# Binder design review: ribosomal large subunit pseudouridine synthase B

Target, bacterial ribosomal large subunit pseudouridine synthase B: MHPSREVEREYAVRVFGQVDDAKLRDLSRGVQLEDGPAAFKTIKFSGGEGINQWYNVTLTEGRNREVRRLWEAVGVQVSRLIRVRYGDIPLPKGLPRGGWDGAGPRPD

Starting minibinder: MSEREILKKFLIKQIRISEYAMYLLMKENGDADEDDEIQMEEIVNAPDDELDELLKDFGIDLDL

This is the structural model for those sequences.
Amino acid sequence: MHPSREVEREYAVRVFGQVDDAKLRDLSRGVQLEDGPAAFKTIKFSGGEGINQWYNVTLTEGRNREVRRLWEAVGVQVSRLIRVRYGDIPLPKGLPRGGWDGAGPRPD
Amino acid sequence: MSEREILKKFLIKQIRISEYAMYLLMKENGDADEDDEIQMEEIVNAPDDELDELLKDFGIDLDL
């Protein structure tokens, strides 16, 4: 049986704190955790307000609480974490805006 | 109940089923930790309005 480290997983993460390019670079290139070096495979800003920002991140391994420990290693707290994909199994997407009955969210 | 409200209710059920299935597969593969169990319980058991609000924060708009 192969260890689970090769299954790609994707998370949506709400962080609390200032995130700058140096921290994002460290998270992509690698930081030292207590069980060895770790890095996100991908990091994408996905929105947010002020010091509460959202990122989508991927990992190809599943060390215990790895997403949380990565952000903490660069001095940023994780306030929300949701796994949105494991391998080829995603959480379903919502209804498309304005694609169903013509009553979209856009004002005229 | 409108067509859109009906479809939203089905989508919410689909989300809960998908999360539960994902959790069971992770557990079978030895990949599930305590955070994965907490997520599964929160999504499966959250009231519809709380789940709707959570998903909006992740960019999934269950428009009501």

All structures and binding outcomes here are computed predictions, not measurements.

## Round 1: proline in place of Ser18

Ser18, in the binder's first helix, rests against target Pro92. The proline variant is predicted to perform far worse than the baseline, the starting design. No reliable pose emerges, probably because proline disrupts helical hydrogen bonding.

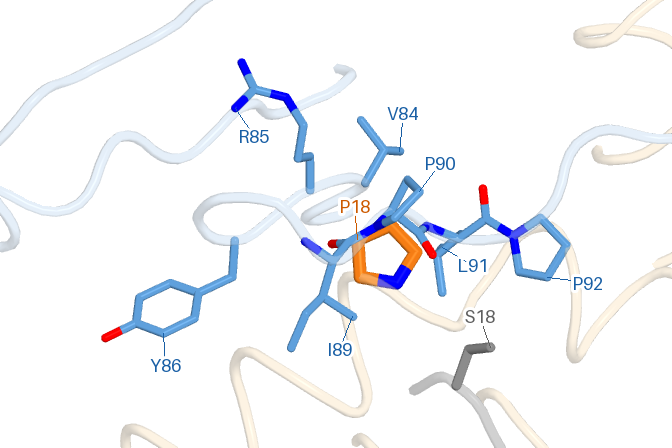
Proline in place of Ser18, overlaid on the earlier pose near target Leu91 and Pro92, with the old side chain gray, the new orange and target residues blue. Only one of the repeated predictions is pictured each time, with dashes for its possible hydrogen bonds; the description keeps to bonds found in a majority of the models.

## Round 2: phenylalanine in place of Leu11, threonine in place of Gln39, alanine in place of Phe58

First-helix Leu11 contacts target Gly94 and Leu95, second-helix Gln39 meets target Ile82 and Arg83, and third-helix Phe58 touches target Trp54 and Ile82. The predicted effect on affinity is beneficial, and this becomes the baseline.

Phe11 covers target Pro92, Lys93 and Gly94, Thr39 makes only glancing contact, and Ala58 retains target Trp54. Binder Ile15 and Glu19 gain target Leu91, suggesting a closer fit, though no substitution can be credited alone.

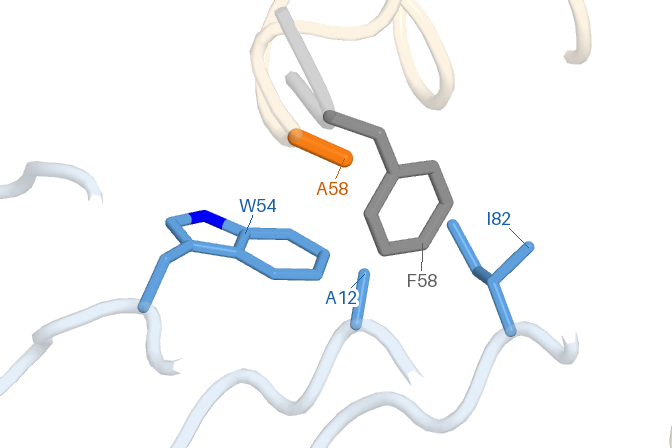
Alanine in place of Phe58, near target Trp54 and Ile82.

## Round 3: methionine in place of Ile60

Binder loop residue Ile60 touches target Ile82 and Leu91. The methionine variant is probably the stronger binder and becomes the baseline. Met60 trades target Leu91 for Val84; its flexible, unbranched chain may fit this hydrophobic patch better.

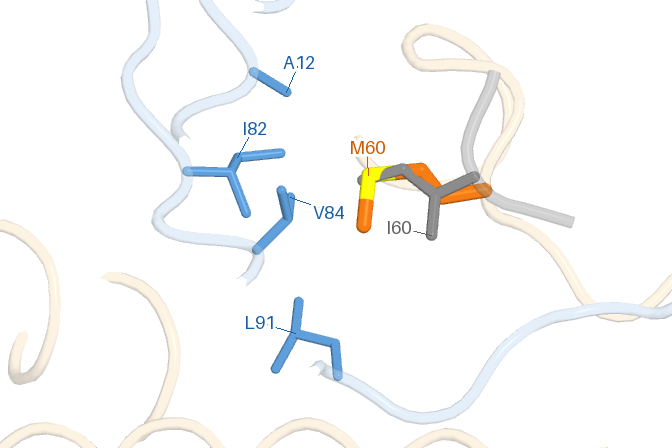
Methionine in place of Ile60, near target Ile82, Val84 and Leu91.

## Round 4: alanine in place of Leu25, serine in place of Asp33

First-helix Leu25 contacts target Tyr86, while loop residue Asp33 touches target Asn64 and hydrogen-bonds to the target's Arg65 backbone. Binding is expected to increase, and both substitutions enter the baseline.

Ala25 keeps its contact, while Ser33 and the binder's Asp35 backbone hydrogen-bond to target Asn64. These bonds may secure the loop, although the substitutions are not tested separately.

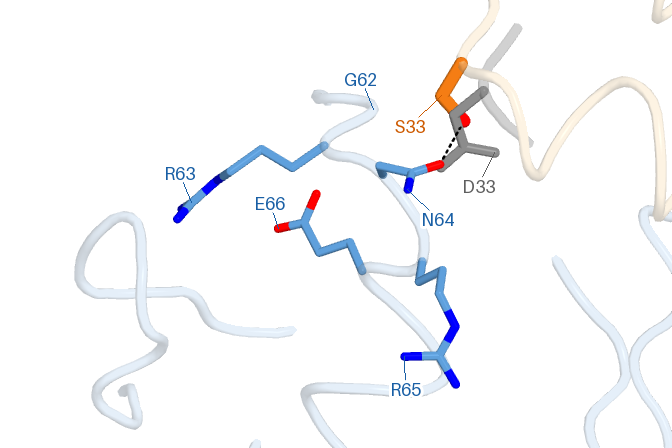
Serine in place of Asp33, near target Asn64 and Arg65.

## Round 5: threonine in place of Ser18

Binder Ser18 now rests against target Leu91. With threonine, predicted binding stays about the same, so serine remains. Thr18 also reaches target Pro92, apparently accommodating an extra methyl without benefit.

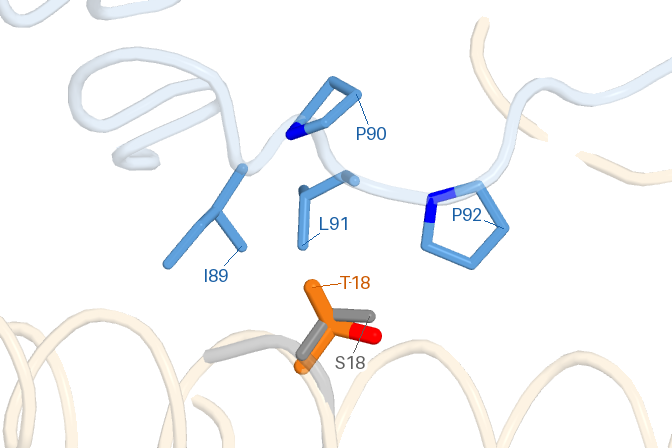
Threonine in place of Ser18, near target Leu91 and Pro92.

## Round 6: arginine in place of Gln14, asparagine in place of Asp61

First-helix Gln14 grazes target Pro92, and loop residue Asp61 brushes target Gly94 and Leu95. This variant should stick about as well as the baseline, which stands. Arg14 meets that proline more fully while Asn61 stays marginal, suggesting both positions are peripheral.

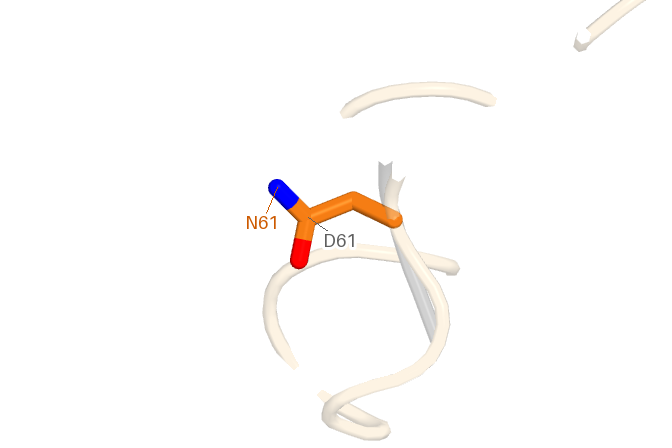
Asparagine in place of Asp61, with no target residue close enough to draw.

## Round 7: alanine in place of Lys13, glutamate in place of Asp57

First-helix Lys13 has no lasting target contact; third-helix Asp57 forms a salt bridge with target Arg14 and a backbone hydrogen bond to target Trp54. The variant is predicted to perform on par with the baseline and is not adopted. Ala13 stays clear, and Glu57 keeps the salt bridge, so either acid seems adequate.

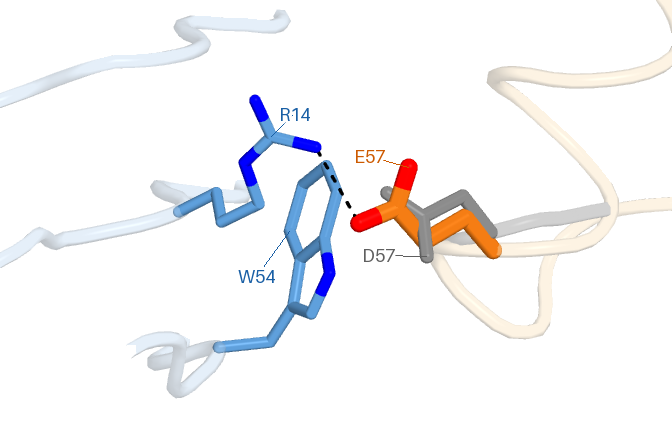
Glutamate in place of Asp57, near target Arg14 and Trp54.

## Round 8: tyrosine in place of Ala25, phenylalanine in place of Leu54 and Asp61

Binder Ala25 touches target Tyr86, third-helix Leu54 meets target Trp54, Arg80 and Ile82, and binder Asp61 brushes the target's Gly94 and Leu95. The expected effect on affinity is strongly detrimental, and the baseline holds.

Tyr25 adds target Ile89, Phe54 keeps its partners and Phe61 finds none. Binder Met22 loses target Val84 and Ile89, so the added bulk may displace the first helix.

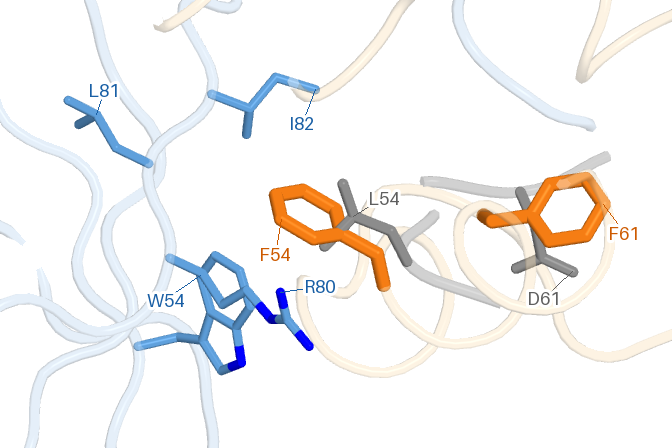
Phenylalanine in place of Leu54 and Asp61, with target Trp54, Arg80 and Ile82.

## Round 9: glutamine in place of Asp31

Binder loop residue Asp31 pairs with target Arg9 and hydrogen-bonds to target Tyr86. The glutamine variant is probably a much weaker binder and is dropped. Gln31 hydrogen-bonds to both but cannot form the salt bridge, suggesting the charge matters.

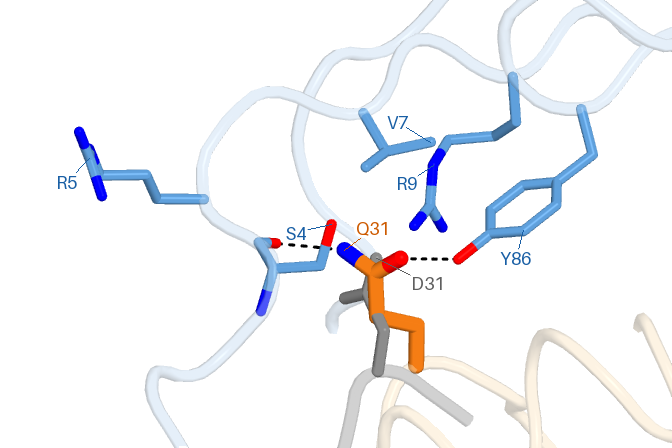
Glutamine in place of Asp31, near target Arg9 and Tyr86.

## Round 10: isoleucine in place of Leu54

Binder Leu54 lies against target Trp54, Arg80 and Ile82. Binding is expected to decrease, so leucine stays. Ile54 retains only the arginine, and the binder's bonds to target Asn64 vanish. Branching beside the backbone may spoil the hydrophobic fit.

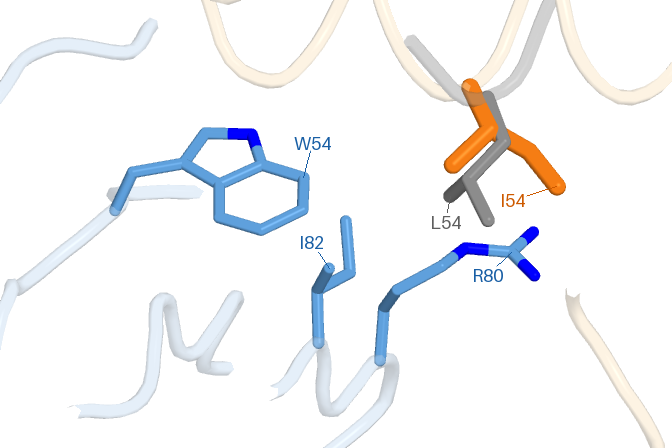
Isoleucine in place of Leu54, near target Trp54, Arg80 and Ile82.

## Round 11: isoleucine in place of Ser18, phenylalanine in place of Leu62

Binder Ser18 touches target Leu91, and loop residue Leu62 touches target Leu95. Together, the substitutions are predicted to weaken binding sharply and are discarded. Ile18 adds target Pro92, while Phe62 loses steady contact. Either crowding at binder position 18 or that lost contact could be responsible.

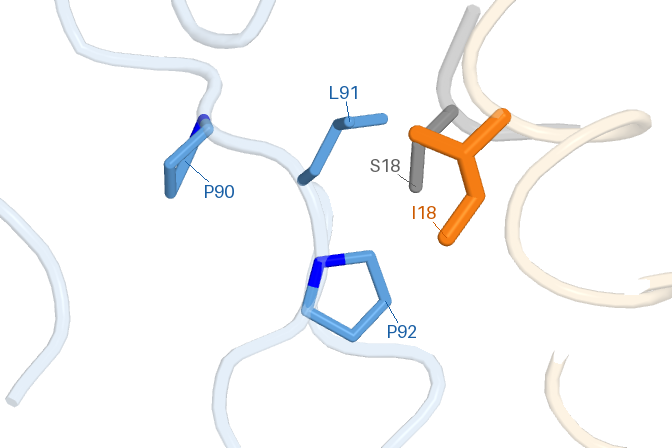
Isoleucine in place of Ser18, near target Leu91 and Pro92.

## Round 12: aspartate in place of Glu42, alanine in place of Leu54, isoleucine in place of Leu62

Second-helix Glu42 grazes target Arg68, binder Leu54 meets target Trp54, Arg80 and Ile82, and binder Leu62 contacts target Leu95. This variant is expected to stick far worse, leaving the baseline unchanged.

Asp42 loses contact and Ile62 keeps it. Ala54 retains only target Arg80, and the bonds to target Asn64 disappear. The resemblance to round 10 implicates binder position 54 without isolating it.

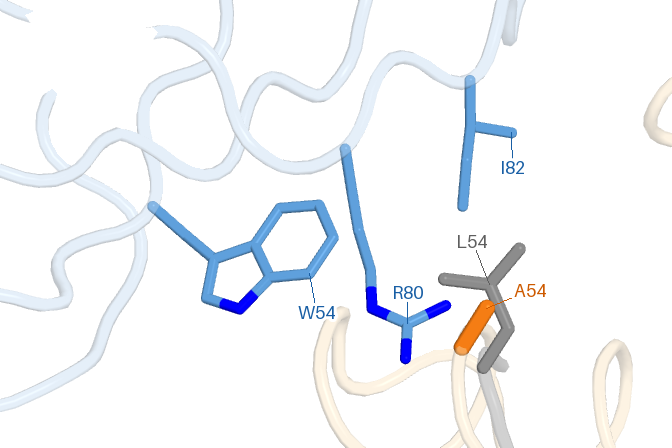
Alanine in place of Leu54, near target Trp54, Arg80 and Ile82.

## Round 13: asparagine in place of Met22, tryptophan in place of Glu42

First-helix Met22 nestles among target Arg83 through Tyr86, Ile89 and Leu91; binder Glu42 skims target Arg68. The variant is predicted to perform far worse and is set aside. No dependable pose appears. Short, polar asparagine probably cannot fill methionine's site, though tryptophan may contribute.

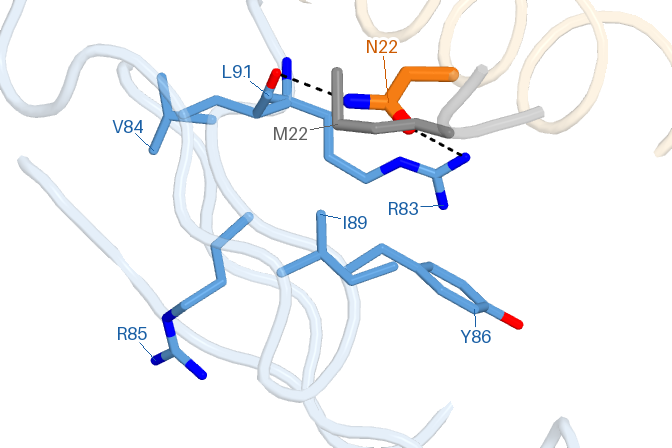
Asparagine in place of Met22, near target Val84, Tyr86, Ile89 and Leu91.

## Round 14: alanine in place of Ser33, glutamine in place of Met40

Binder Ser33 hydrogen-bonds to target Asn64, and second-helix Met40 brushes target Arg83. The modelled effect on affinity is strongly detrimental, so neither is kept. Gln40 hydrogen-bonds to the arginine, but Ala33 shifts to target Gly62 and both bonds to target Asn64 disappear. The missing hydroxyl is a plausible cause.

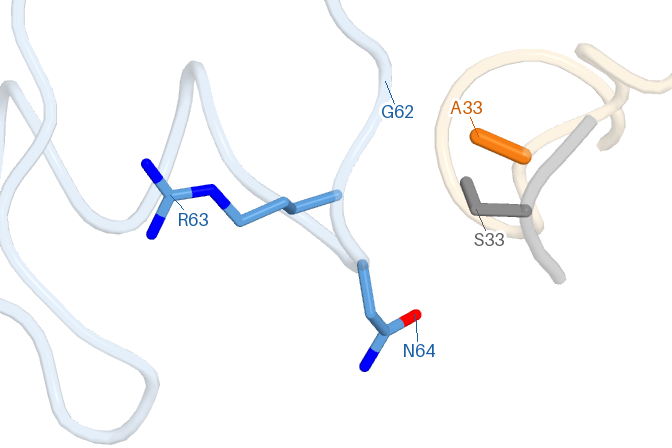
Alanine in place of Ser33, near target Gly62 and Asn64.

## Round 15: threonine in place of Ser18, glutamine in place of Glu19, glutamate in place of Asp57

Binder Ser18 touches target Leu91, while binder Glu19 and Asp57 form salt bridges with target Arg83 and Arg14 respectively. The variant is probably an equally good binder, and the baseline stays.

Thr18 adds target Pro92 and Glu57 keeps its bridge. Gln19 hydrogen-bonds to the target's Arg83 backbone, so this position's charge appears dispensable.

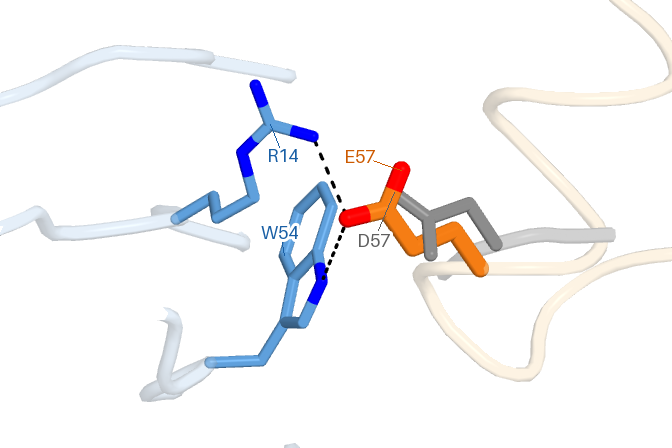
Glutamate in place of Asp57, beside target Arg14 and Trp54.

## Round 16: tryptophan in place of Asp36

Second-helix Asp36 forms a salt bridge with target Arg83. Binding is expected to fall steeply, so aspartate remains. The variant has no trustworthy pose; tryptophan removes the charge and probably crowds the site.

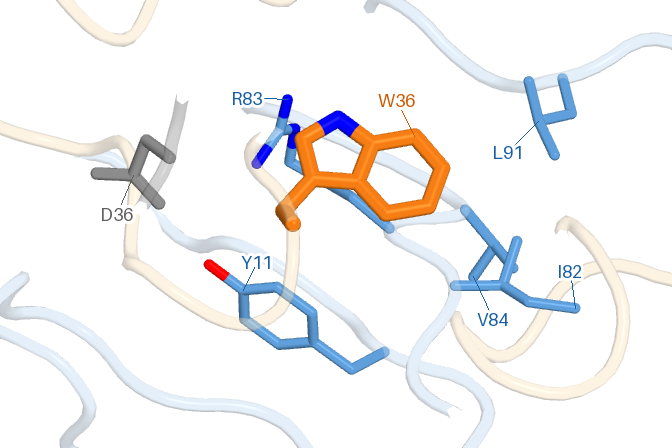
Tryptophan in place of Asp36, overlaid on the earlier pose near target Tyr11 and Arg83.

## Round 17: phenylalanine in place of Asp57

Binder Asp57 pairs with target Arg14 and contacts target Trp54. Phenylalanine is predicted to weaken binding greatly and is not retained. Phe57 touches target Ala12, Ser46, Trp54 and Asn56, but the salt bridge and the bonds to target Asn64 are gone, suggesting a shifted binder.

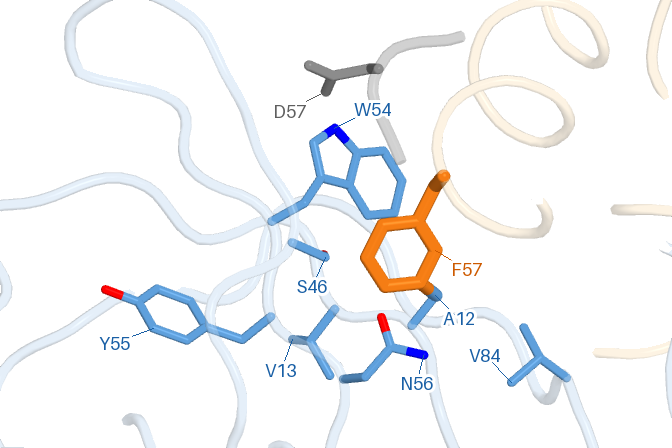
Phenylalanine in place of Asp57, near target Ala12, Trp54 and Asn56, with the old binder overlaid on the new pose.

## Round 18: aspartate in place of Tyr23, glutamate in place of Met26, histidine in place of Ser33

In the first helix, Tyr23 grazes target Arg83 and Met26 lies against target Arg83 and Tyr86; binder Ser33 hydrogen-bonds to target Asn64. This variant is expected to stick far worse and is dropped. Without a credible pose the cause is uncertain, though lost nonpolar contact and a crowded loop are candidates.

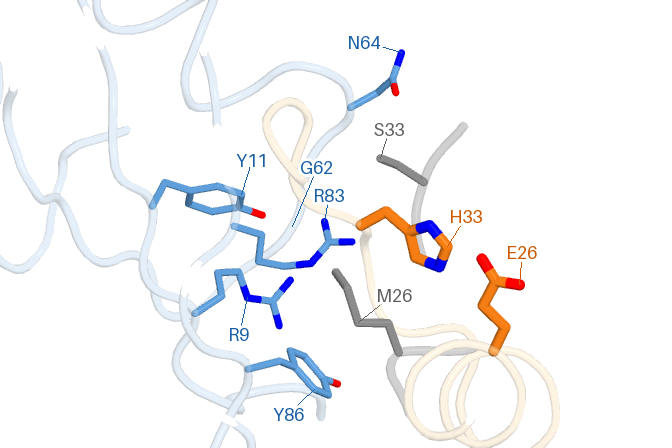
Glutamate in place of Met26 and histidine in place of Ser33, overlaid on the earlier pose near target Asn64, Arg83 and Tyr86.

## The final design and what the target wants

The best design, from round 4, is predicted to bind far better than the start, with a confidently modelled interface. It carries Phe11, Ala25, Ser33, Thr39, Ala58 and Met60.

Final sequence: MSEREILKKFFIKQIRISEYAMYLAMKENGDASEDDEITMEEIVNAPDDELDELLKDAGMDLDL

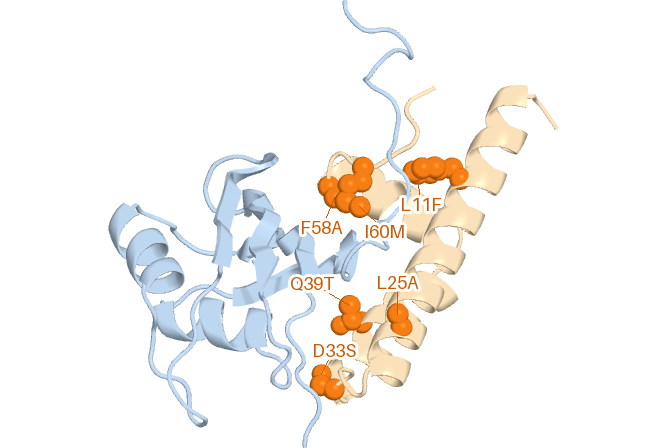
The final complex, with the target pale blue, the binder pale orange and changed side chains as orange spheres.

The predictions favor flexible hydrophobic side chains at the center: binder Met22 and Met26 around target Arg83 and Tyr86, Met60 against target Ile82 and Val84, and Leu54 against target Trp54 and Ile82. Binder Phe11 and Leu62 cover the target loop from Pro92 to Leu95, though neither is tested alone.

Around these, they favor acids at binder positions 31, 36 and 57, facing target Arg9, Arg83 and Arg14, and a small hydrogen-bonding residue at binder position 33 for target Asn64. Serine or threonine suits binder position 18.

They disfavor proline at binder position 18, isoleucine at 54, glutamine at 31, and aromatic rings at 36 or 57. Less certainly, they argue against polar replacements for the binder's Met22 and Met26.